# Editing a minibinder against an Actinomycetota phospholipid-binding protein

The target is a PBP-family phospholipid-binding protein from Actinomycetota.

Target sequence: MPANPLGLLLRGRRAGHRTLAWADPGLDAPETFALTSPAFDNGAPIPDRHRGRLRGPNVSPALSWTTPPAETRELVLIVQDPDVPFSRPATHALAVGIDPAAHGIPENGLAEPSPVRGIRHGRGGFGRRGYAGPLPIRSHGAHTYAFQLFALDESIDLPASFTLADTLRAMRGHVIARARLDGTYEIR

Starting binder: MRRRKLSEKEILRRLKALVKRPKPGKKTVEFFEKILEFAVENGLLTPEDEEEFKALIAMLKAER

Predicted starting complex, target first:
Amino acid sequence: MPANPLGLLLRGRRAGHRTLAWADPGLDAPETFALTSPAFDNGAPIPDRHRGRLRGPNVSPALSWTTPPAETRELVLIVQDPDVPFSRPATHALAVGIDPAAHGIPENGLAEPSPVRGIRHGRGGFGRRGYAGPLPIRSHGAHTYAFQLFALDESIDLPASFTLADTLRAMRGHVIARARLDGTYEIR
Amino acid sequence: MRRRKLSEKEILRRLKALVKRPKPGKKTVEFFEKILEFAVENGLLTPEDEEEFKALIAMLKAER
Repeated sequence: MPANPLGLLLRGRRAGHRTLAWADPGLDAPETFALTSPAFDNGAPIPDRHRGRLRGPNVSPALSWTTPPAETRELVLIVQDPDVPFSRPATHALAVGIDPAAHGIPENGLAEPSPVRGIRHGRGGFGRRGYAGPLPIRSHGAHTYAFQLFALDESIDLPASFTLADTLRAMRGHVIARARLDGTYEIR
Repeated sequence: MRRRKLSEKEILRRLKALVKRPKPGKKTVEFFEKILEFAVENGLLTPEDEEEFKALIAMLKAER
């Protein structure tokens, strides 16, 4: 199959890791706990099982975390692709209400509606709530999917329908720890 | 009047020129829509690649 000429010509255009929620100074905090997945190691390829709905089953990976600070009231997960050829990253998941004491989210736990008590999804960049798996432009090179988990010292109050901007605004001043897991995906 | 058919080489040159345009700032959606429109009109994309690129443009629109 010949290469996708849009992917090739756009290869040098990437939002950049500086555009991630992780890079926002208002969300900076010590990395005092860890986020992992049994599905992939940090920096490694994400299995096809977790690929986005247009081409794959769109099953969210299982996640596990170590104990966040004792004052943690809520965790927030933001999954973003900083390698899209735009000025801002693509948001693949926006989940709030995560119980820090659960120490993980099972496979497909980021479905909409979530089978996990307390989890609510904000509107992602693909116009739907819930996990949207990798779907990078073919021939554009490898894309990073940054799973960014933030520990908050209070529960945030968000409307029934909320955006990434709403969430970031509510989190500022309340992030006491954070953890990150990167996976990659490439369509040749 | 007879319309001149562009060679594959000329089509790719024009696509490259569209991609190289200065970043338009607040007209980012229109920038990528024009690139997609040109590529589709000239048969450069598989149906799957077209669908994926449309989804990415839809994401840009949703960000406001």

All structures and binding outcomes here are computed predictions, untested by experiment.

## 1. Positions 47 and 59

The first mutant changed binder Pro47 to Ser and Met59 to Glu, both in helix 3. Pro47 had no lasting contact, while Met59 lay against target Phe86, Ala90, Gly125 and Phe126. Predicted binding was far worse than that of the starting design, our running best. No reliable complex emerged, plausibly because a carboxylate is costly to bury among aromatic rings.

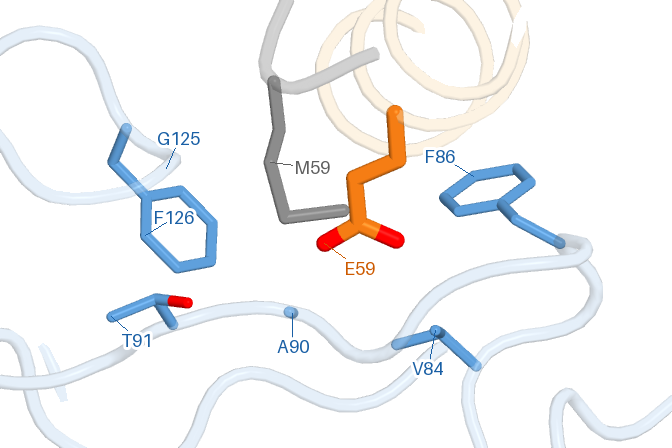
Met59 to Glu, overlaid on the earlier pose near target Phe86, Ala90 and Phe126, with the old side chain gray, the new one orange and target residues blue. Here and below, any dashes link polar atoms that lie close in one sampled model; the text counts only contacts that most of the models share.

## 2. Positions 19, 60 and 63

Next came binder Val19 to Ile, Leu60 to Ala and Glu63 to Ser. Val19, in helix 1, touched target Leu9 and Leu10 and hydrogen-bonded through its backbone to Arg13. Leu60 met target Phe86, and Glu63 formed a salt bridge with Arg88. The predicted effect was much weaker binding. The pose became uncertain, perhaps because alanine left Phe86 less covered.

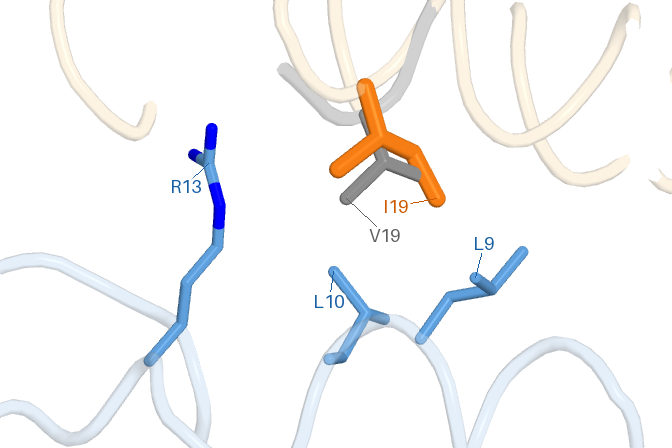
Val19 to Ile, with target Leu9, Leu10 and Arg13.

## 3. Positions 19 and 48

Binder Val19 to Ser was paired with Glu48 to Tyr, where the glutamate had rested against target Arg55. The substitutions sharply reduced predicted affinity. No convincing pose remained. Serine would offer the target leucines little nonpolar surface, and tyrosine would remove a favorable charge beside the arginine.

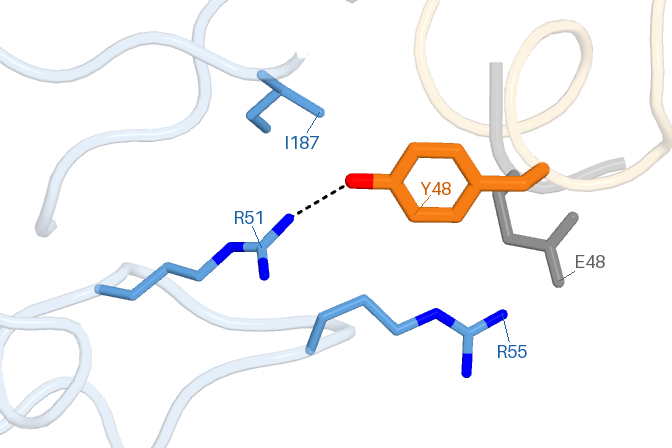
Glu48 to Tyr, with target Arg51 and Arg55.

## 4. Positions 52 and 53

This mutant combined Glu52 to Val and Phe53 to Ile in binder helix 3. Glu52 had touched target Leu135 and paired with Arg55, while Phe53 spanned target Leu6, Leu10 and Ile137. Modelled binding was on par with the running best, which stayed in place.

Val52 retained only Leu135 and Ile53 only Leu6, while binder Leu15, Ala39 and Leu45 lost touch with Leu6. The contacts do not explain why these losses cost so little.

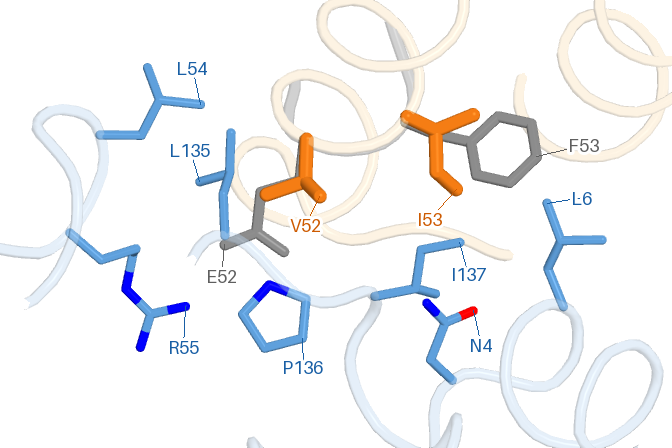
Glu52 to Val and Phe53 to Ile, with target Leu6, Arg55, Leu135 and Ile137.

## 5. Positions 15 and 52

The edits were binder Leu15 to Val and Glu52 to Leu. Leu15, in helix 1, had covered target Pro5, Leu6 and Leu9, and Glu52 had its Arg55 salt bridge. Binding was expected to get much weaker. The binder could not be placed reliably. Since mutant 4 had tolerated losing that bridge, valine's shorter reach or leucine's bulk seemed likelier causes.

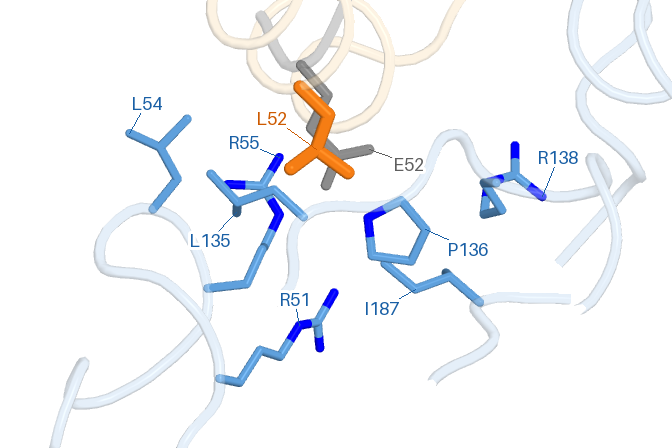
Glu52 to Leu, with target Arg55, Leu135 and Pro136.

## 6. Positions 12, 31 and 49

Here the binder took Leu12 to Glu, Phe31 to Leu and Asp49 to Ile. Leu12 had grazed target Pro5, Phe31 in helix 2 had leaned on Arg13, and Asp49 had met Asn4 and formed a salt bridge with Arg138. These substitutions greatly lowered computed affinity. The complex was poorly defined. Isoleucine cannot balance Arg138's charge, although the other edits may also have contributed.

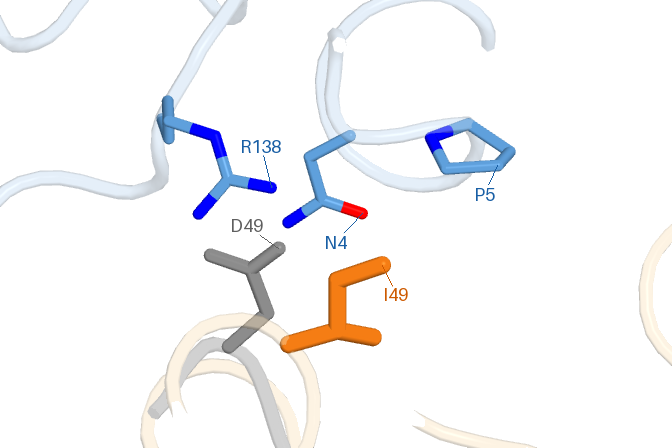
Asp49 to Ile, with target Asn4, Pro5 and Arg138.

## 7. Positions 31, 55 and 63

This mutant carried binder Phe31 to Asn, Ala55 to His and Glu63 to Gln. Phe31 and Glu63 had engaged target Arg13 and Arg88 respectively, and Ala55 had brushed Leu54 and Phe126. Predicted binding fell far below that of the running best. With no dependable pose, I could only suspect crowding by histidine or destabilization of helix 2 by asparagine.

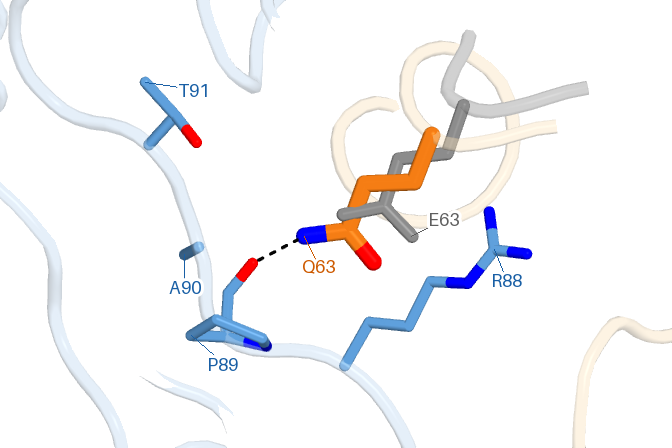
Glu63 to Gln, with target Arg88, Pro89 and Ala90.

## 8. Positions 32, 55 and 59

The binder's edits were Phe32 to Asn, Ala55 to Leu and Met59 to Arg. Phe32 had bridged target Leu10 and Phe86, while Ala55 and Met59 lay near Phe126. The expected effect was a large weakening of binding. No trustworthy complex formed. Both charges had now fared poorly at position 59, suggesting a nonpolar site, though neither was tested alone.

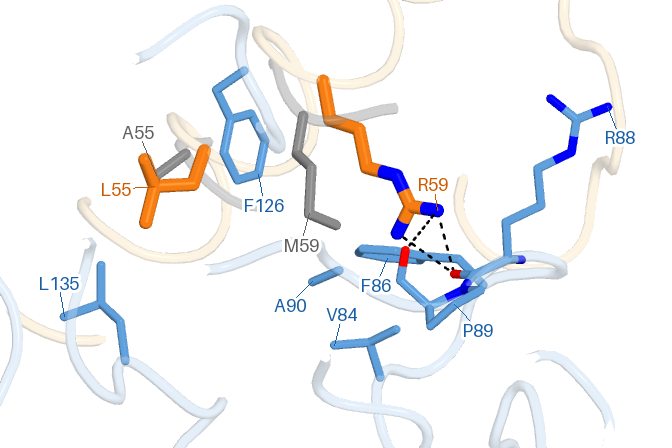
Met59 to Arg and Ala55 to Leu, with target Phe86, Ala90 and Phe126.

## 9. Positions 21, 55 and 56

Binder Arg21 to Met came with Ala55 to Pro and Leu56 to Tyr. Arg21 had skimmed target Arg13, Ala55 had lightly met Leu54 and Phe126, and Leu56 sat between Phe86 and Ile137. The substitutions cut predicted affinity severely. The pose was unresolved. Proline lacks the amide hydrogen a helix needs and may have distorted helix 3.

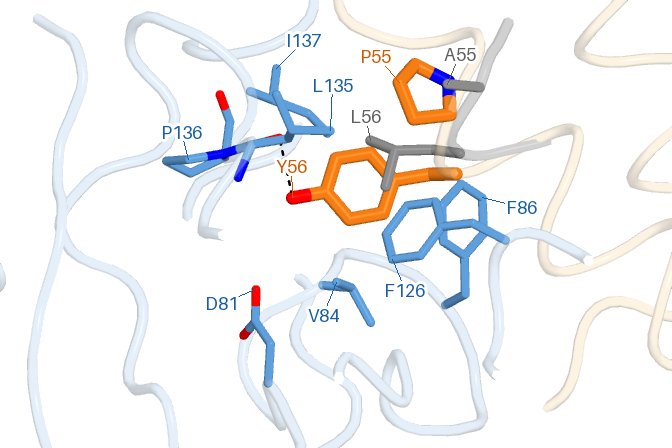
Leu56 to Tyr and Ala55 to Pro, with target Phe86, Phe126 and Ile137.

## 10. Positions 52 and 53

The edits were binder Glu52 to Gln and Phe53 to Tyr, replacing the partner of target Arg55 and the ring that joined Leu6, Leu10 and Ile137. Modelled binding was much worse than that of the running best.

Gln52 kept target Leu135 and hydrogen-bonded to the Pro136 backbone, and binder Glu48 took over the Arg55 salt bridge. Tyr53 reached only target Leu6, but so had Ile53 in mutant 4. Lost contacts alone therefore could not explain the drop, and added polarity in a hydrophobic region may have mattered.

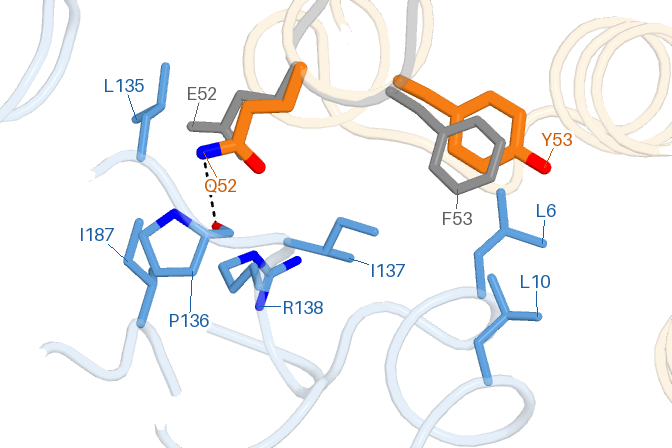
Glu52 to Gln and Phe53 to Tyr, with target Leu6, Leu10, Leu135 and Pro136.

## 11. Positions 16 and 31

Binder Lys16 to Arg was combined with Phe31 to Gln. Lys16 had lain along target Leu9, and Phe31 against Arg13. Binding was predicted to become far weaker. There was no credible pose. Every replacement of Phe31 had accompanied a large loss, so its ring may have supported either the interface or the binder's fold.

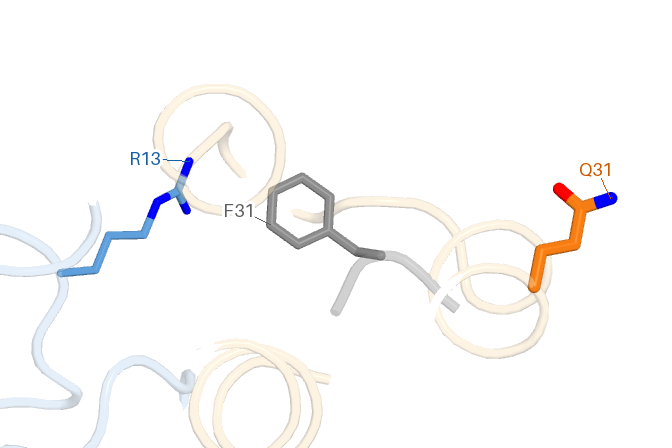
Phe31 to Gln, overlaid on the earlier pose beside target Arg13.

## 12. Positions 52, 55 and 56

Binder helix 3 received Glu52 to Asp, Ala55 to Met and Leu56 to Glu. Glu52 had paired with target Arg55, Ala55 had grazed Leu54 and Phe126, and Leu56 had touched Phe86 and Ile137. The substitutions strongly reduced expected affinity. The binder found no settled position, possibly because Glu56 put a charge between hydrophobic side chains.

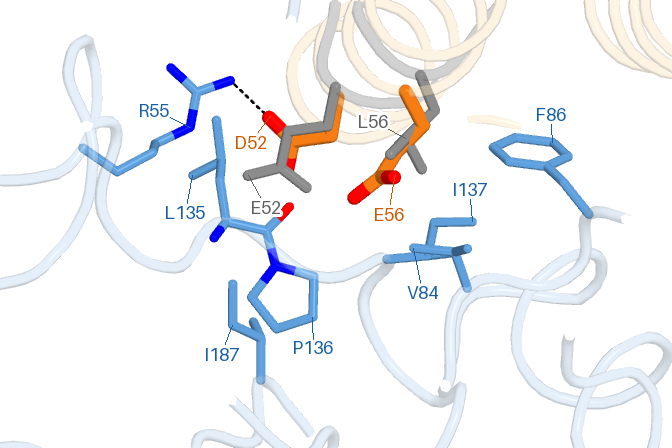
Leu56 to Glu and Glu52 to Asp, with target Arg55, Phe86 and Ile137.

## 13. Positions 52 and 62

This mutant paired binder Glu52 to Val with Ala62 to Arg. Glu52 had contacted target Arg55 and Leu135, whereas Ala62 had only just reached Gly125. Predicted binding was better than that of the running best, and both edits were carried forward.

Val52 gave up the salt bridge but touched target Leu135 and Ile137. Arg62 hydrogen-bonded to the target's Gly125 backbone and lay across Phe126 and Gly127, while binder Leu56 also gained Phe126. Valine probably suited the nonpolar patch and arginine the accessible loop backbone, but their contributions could not be separated.

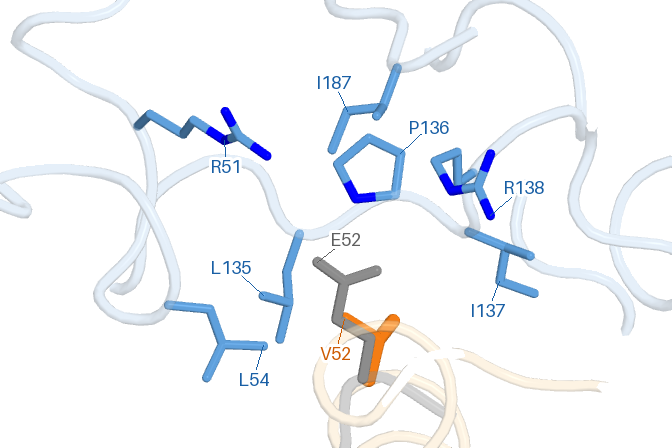
Glu52 to Val, with target Leu135, Pro136 and Ile137.

## 14. Positions 16, 32 and 56

The binder now took Lys16 to Arg, Phe32 to Tyr and Leu56 to His. Lys16 had touched target Leu9, Phe32 had met Phe86, and Leu56 sat among Phe86, Phe126 and Ile137. The computed effect was far weaker binding. No reliable pose remained to show which edit, or combination, was responsible.

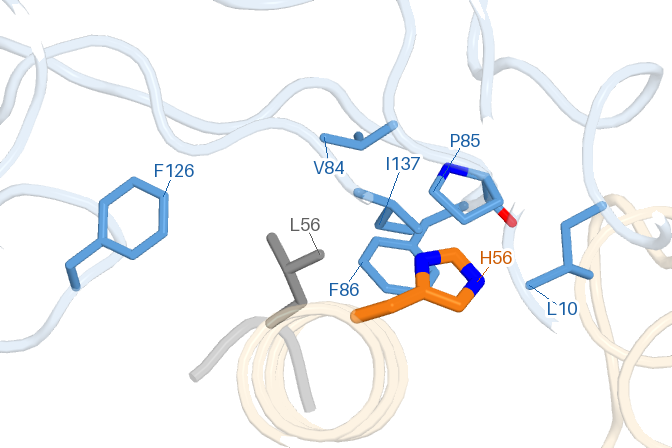
Leu56 to His, overlaid on the earlier pose among target Phe86, Phe126 and Ile137.

## 15. Positions 15, 19 and 23

These edits were binder Leu15 to Phe, Val19 to Ile and, in the following loop, Lys23 to His. Leu15 had covered target Pro5, Leu6 and Leu9. Val19 had touched Leu9 and made its backbone hydrogen bond to Arg13, which Lys23 also brushed. The substitutions reduced predicted affinity.

Phe15 kept the same partners, Ile19 touched Leu9 and Leu10 but lost the hydrogen bond, and His23 made no lasting contact. Farther away, binder Ala39 lost target Leu6, Val52 lost Ile137, and Arg62 lost its bond to Gly125. The bulkier helix 1 residues may have nudged the whole binder.

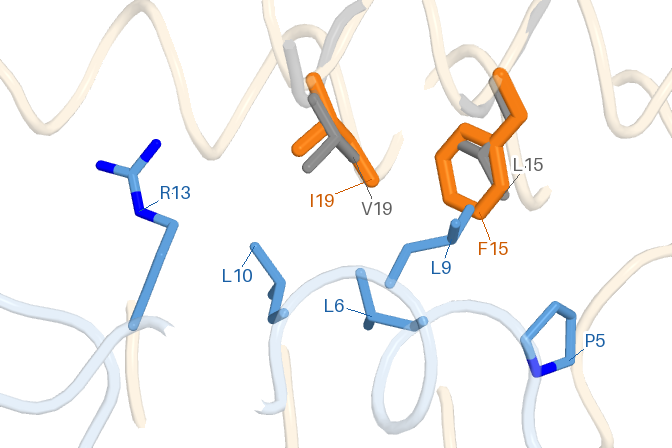
Leu15 to Phe and Val19 to Ile, with target Leu6, Leu9, Leu10 and Arg13.

## 16. Positions 44, 60 and 63

This mutant changed binder Leu44 to Phe, Leu60 to Ile and Glu63 to Arg. Leu44, in a loop, had grazed target Pro5, Leu60 had met Phe86, and Glu63 now only skimmed Arg88 and Pro89. Computed binding was far poorer than that of the running best. The placement was uncertain. Arg63 may have repelled target Arg88, or isoleucine may have fitted Phe86 less well.

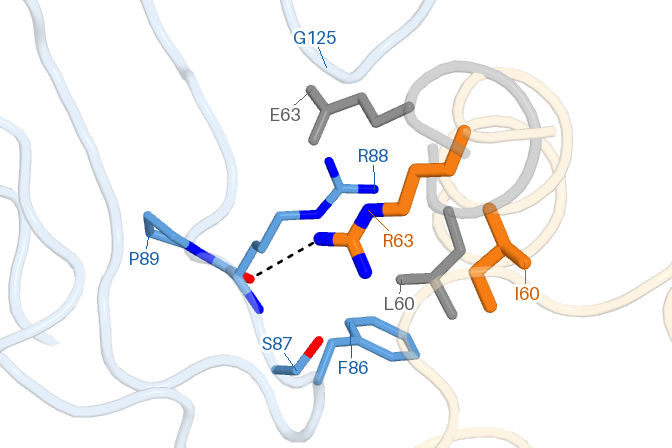
Glu63 to Arg and Leu60 to Ile, with target Phe86, Arg88 and Pro89.

## 17. Positions 22, 56 and 63

The edits were binder Pro22 to Ile, Leu56 to His and Glu63 to Met. Pro22, in a loop, had no persistent contact. Leu56 lay among target Phe86, Phe126 and Ile137, and Glu63 sat loosely by Arg88 and Pro89. The predicted effect was stronger binding, and this mutant became the running best.

Ile22 reached target Arg13, His56 kept leucine's partners, and Met63 lay along Arg88, hydrogen-bonding to it through its own backbone. Binder Leu44 and Ala55 settled against target Pro5 and Phe126 respectively, while Leu15 lost Pro5 and Phe31 lost Arg13. Nonpolar contact with the arginine side chains may have helped. Histidine was evidently tolerated at 56, so it had not necessarily caused the loss in mutant 14.

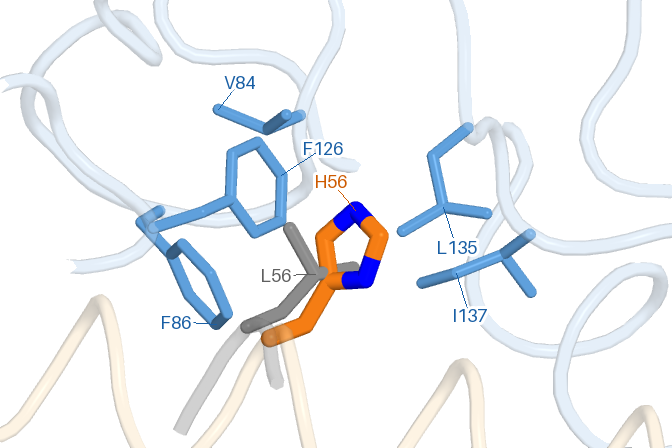
Leu56 to His, with target Phe86, Phe126 and Ile137.

## 18. Positions 16 and 32

Binder Lys16 to Arg and Phe32 to Tyr returned on this new background, where Lys16 touched target Leu9 and Phe32 touched Leu10 and Phe86. The substitutions were about neutral for predicted affinity and were not kept.

Both residues held their partners, and Tyr32 added a hydrogen bond to the target's Pro85 backbone, perhaps offset by binder Val19 losing Leu10. This mutant contained all the edits of mutant 14, so Ile22 and Met63 apparently made that combination tolerable.

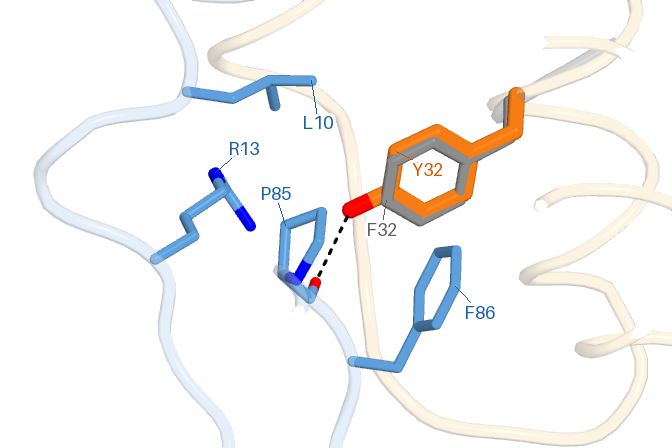
Phe32 to Tyr, with target Leu10, Pro85 and Phe86.

## What the predictions favor

The best design was mutant 17, carrying Pro22 to Ile, Glu52 to Val, Leu56 to His, Ala62 to Arg and Glu63 to Met. It had a confidently modelled interface and far better predicted binding than the start.

Final binder: MRRRKLSEKEILRRLKALVKRIKPGKKTVEFFEKILEFAVENGLLTPEDEEVFKAHIAMLKRMR

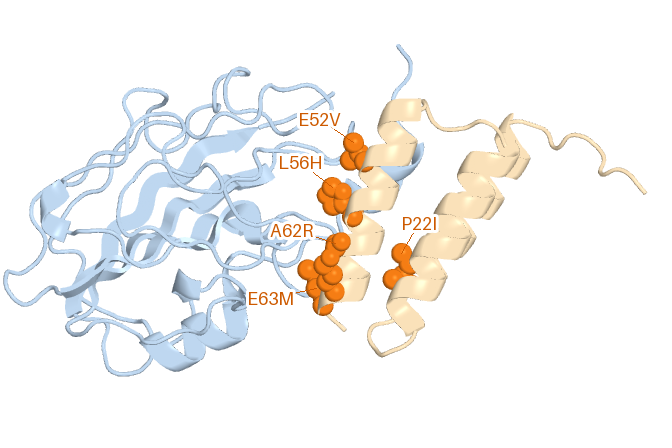
The final complex, with the target pale blue, the binder pale orange and side chains that differ from the start as orange spheres.

The predictions favored broad hydrophobic coverage. Binder Leu15, Val19, Ile35, Ala39 and Leu45 covered the target helix bearing Leu6, Leu9 and Leu10, with Phe32 and Phe53 linking it to Phe86 and Ile137. Around target Phe86, Phe126, Leu135 and Ile137, the binder did best with valine at 52, alanine at 55, leucine or histidine at 56, methionine at 59 and leucine at 60.

At the rim, the favored design had acidic Glu48 and Asp49 facing target Arg51, Arg55 and Arg138, and Arg62 bonding to the Gly125 backbone. Nonpolar Ile22 and Met63 lay against target Arg13 and Arg88, so an arginine did not always call for an acid.

The predictions argued against charge at binder positions 56 and 59, extra bulk at 15 and 19, replacing Phe31 or Ala55, and a positive residue facing target Arg88. Each of those was tested alongside other edits, so these cautions remain inferences.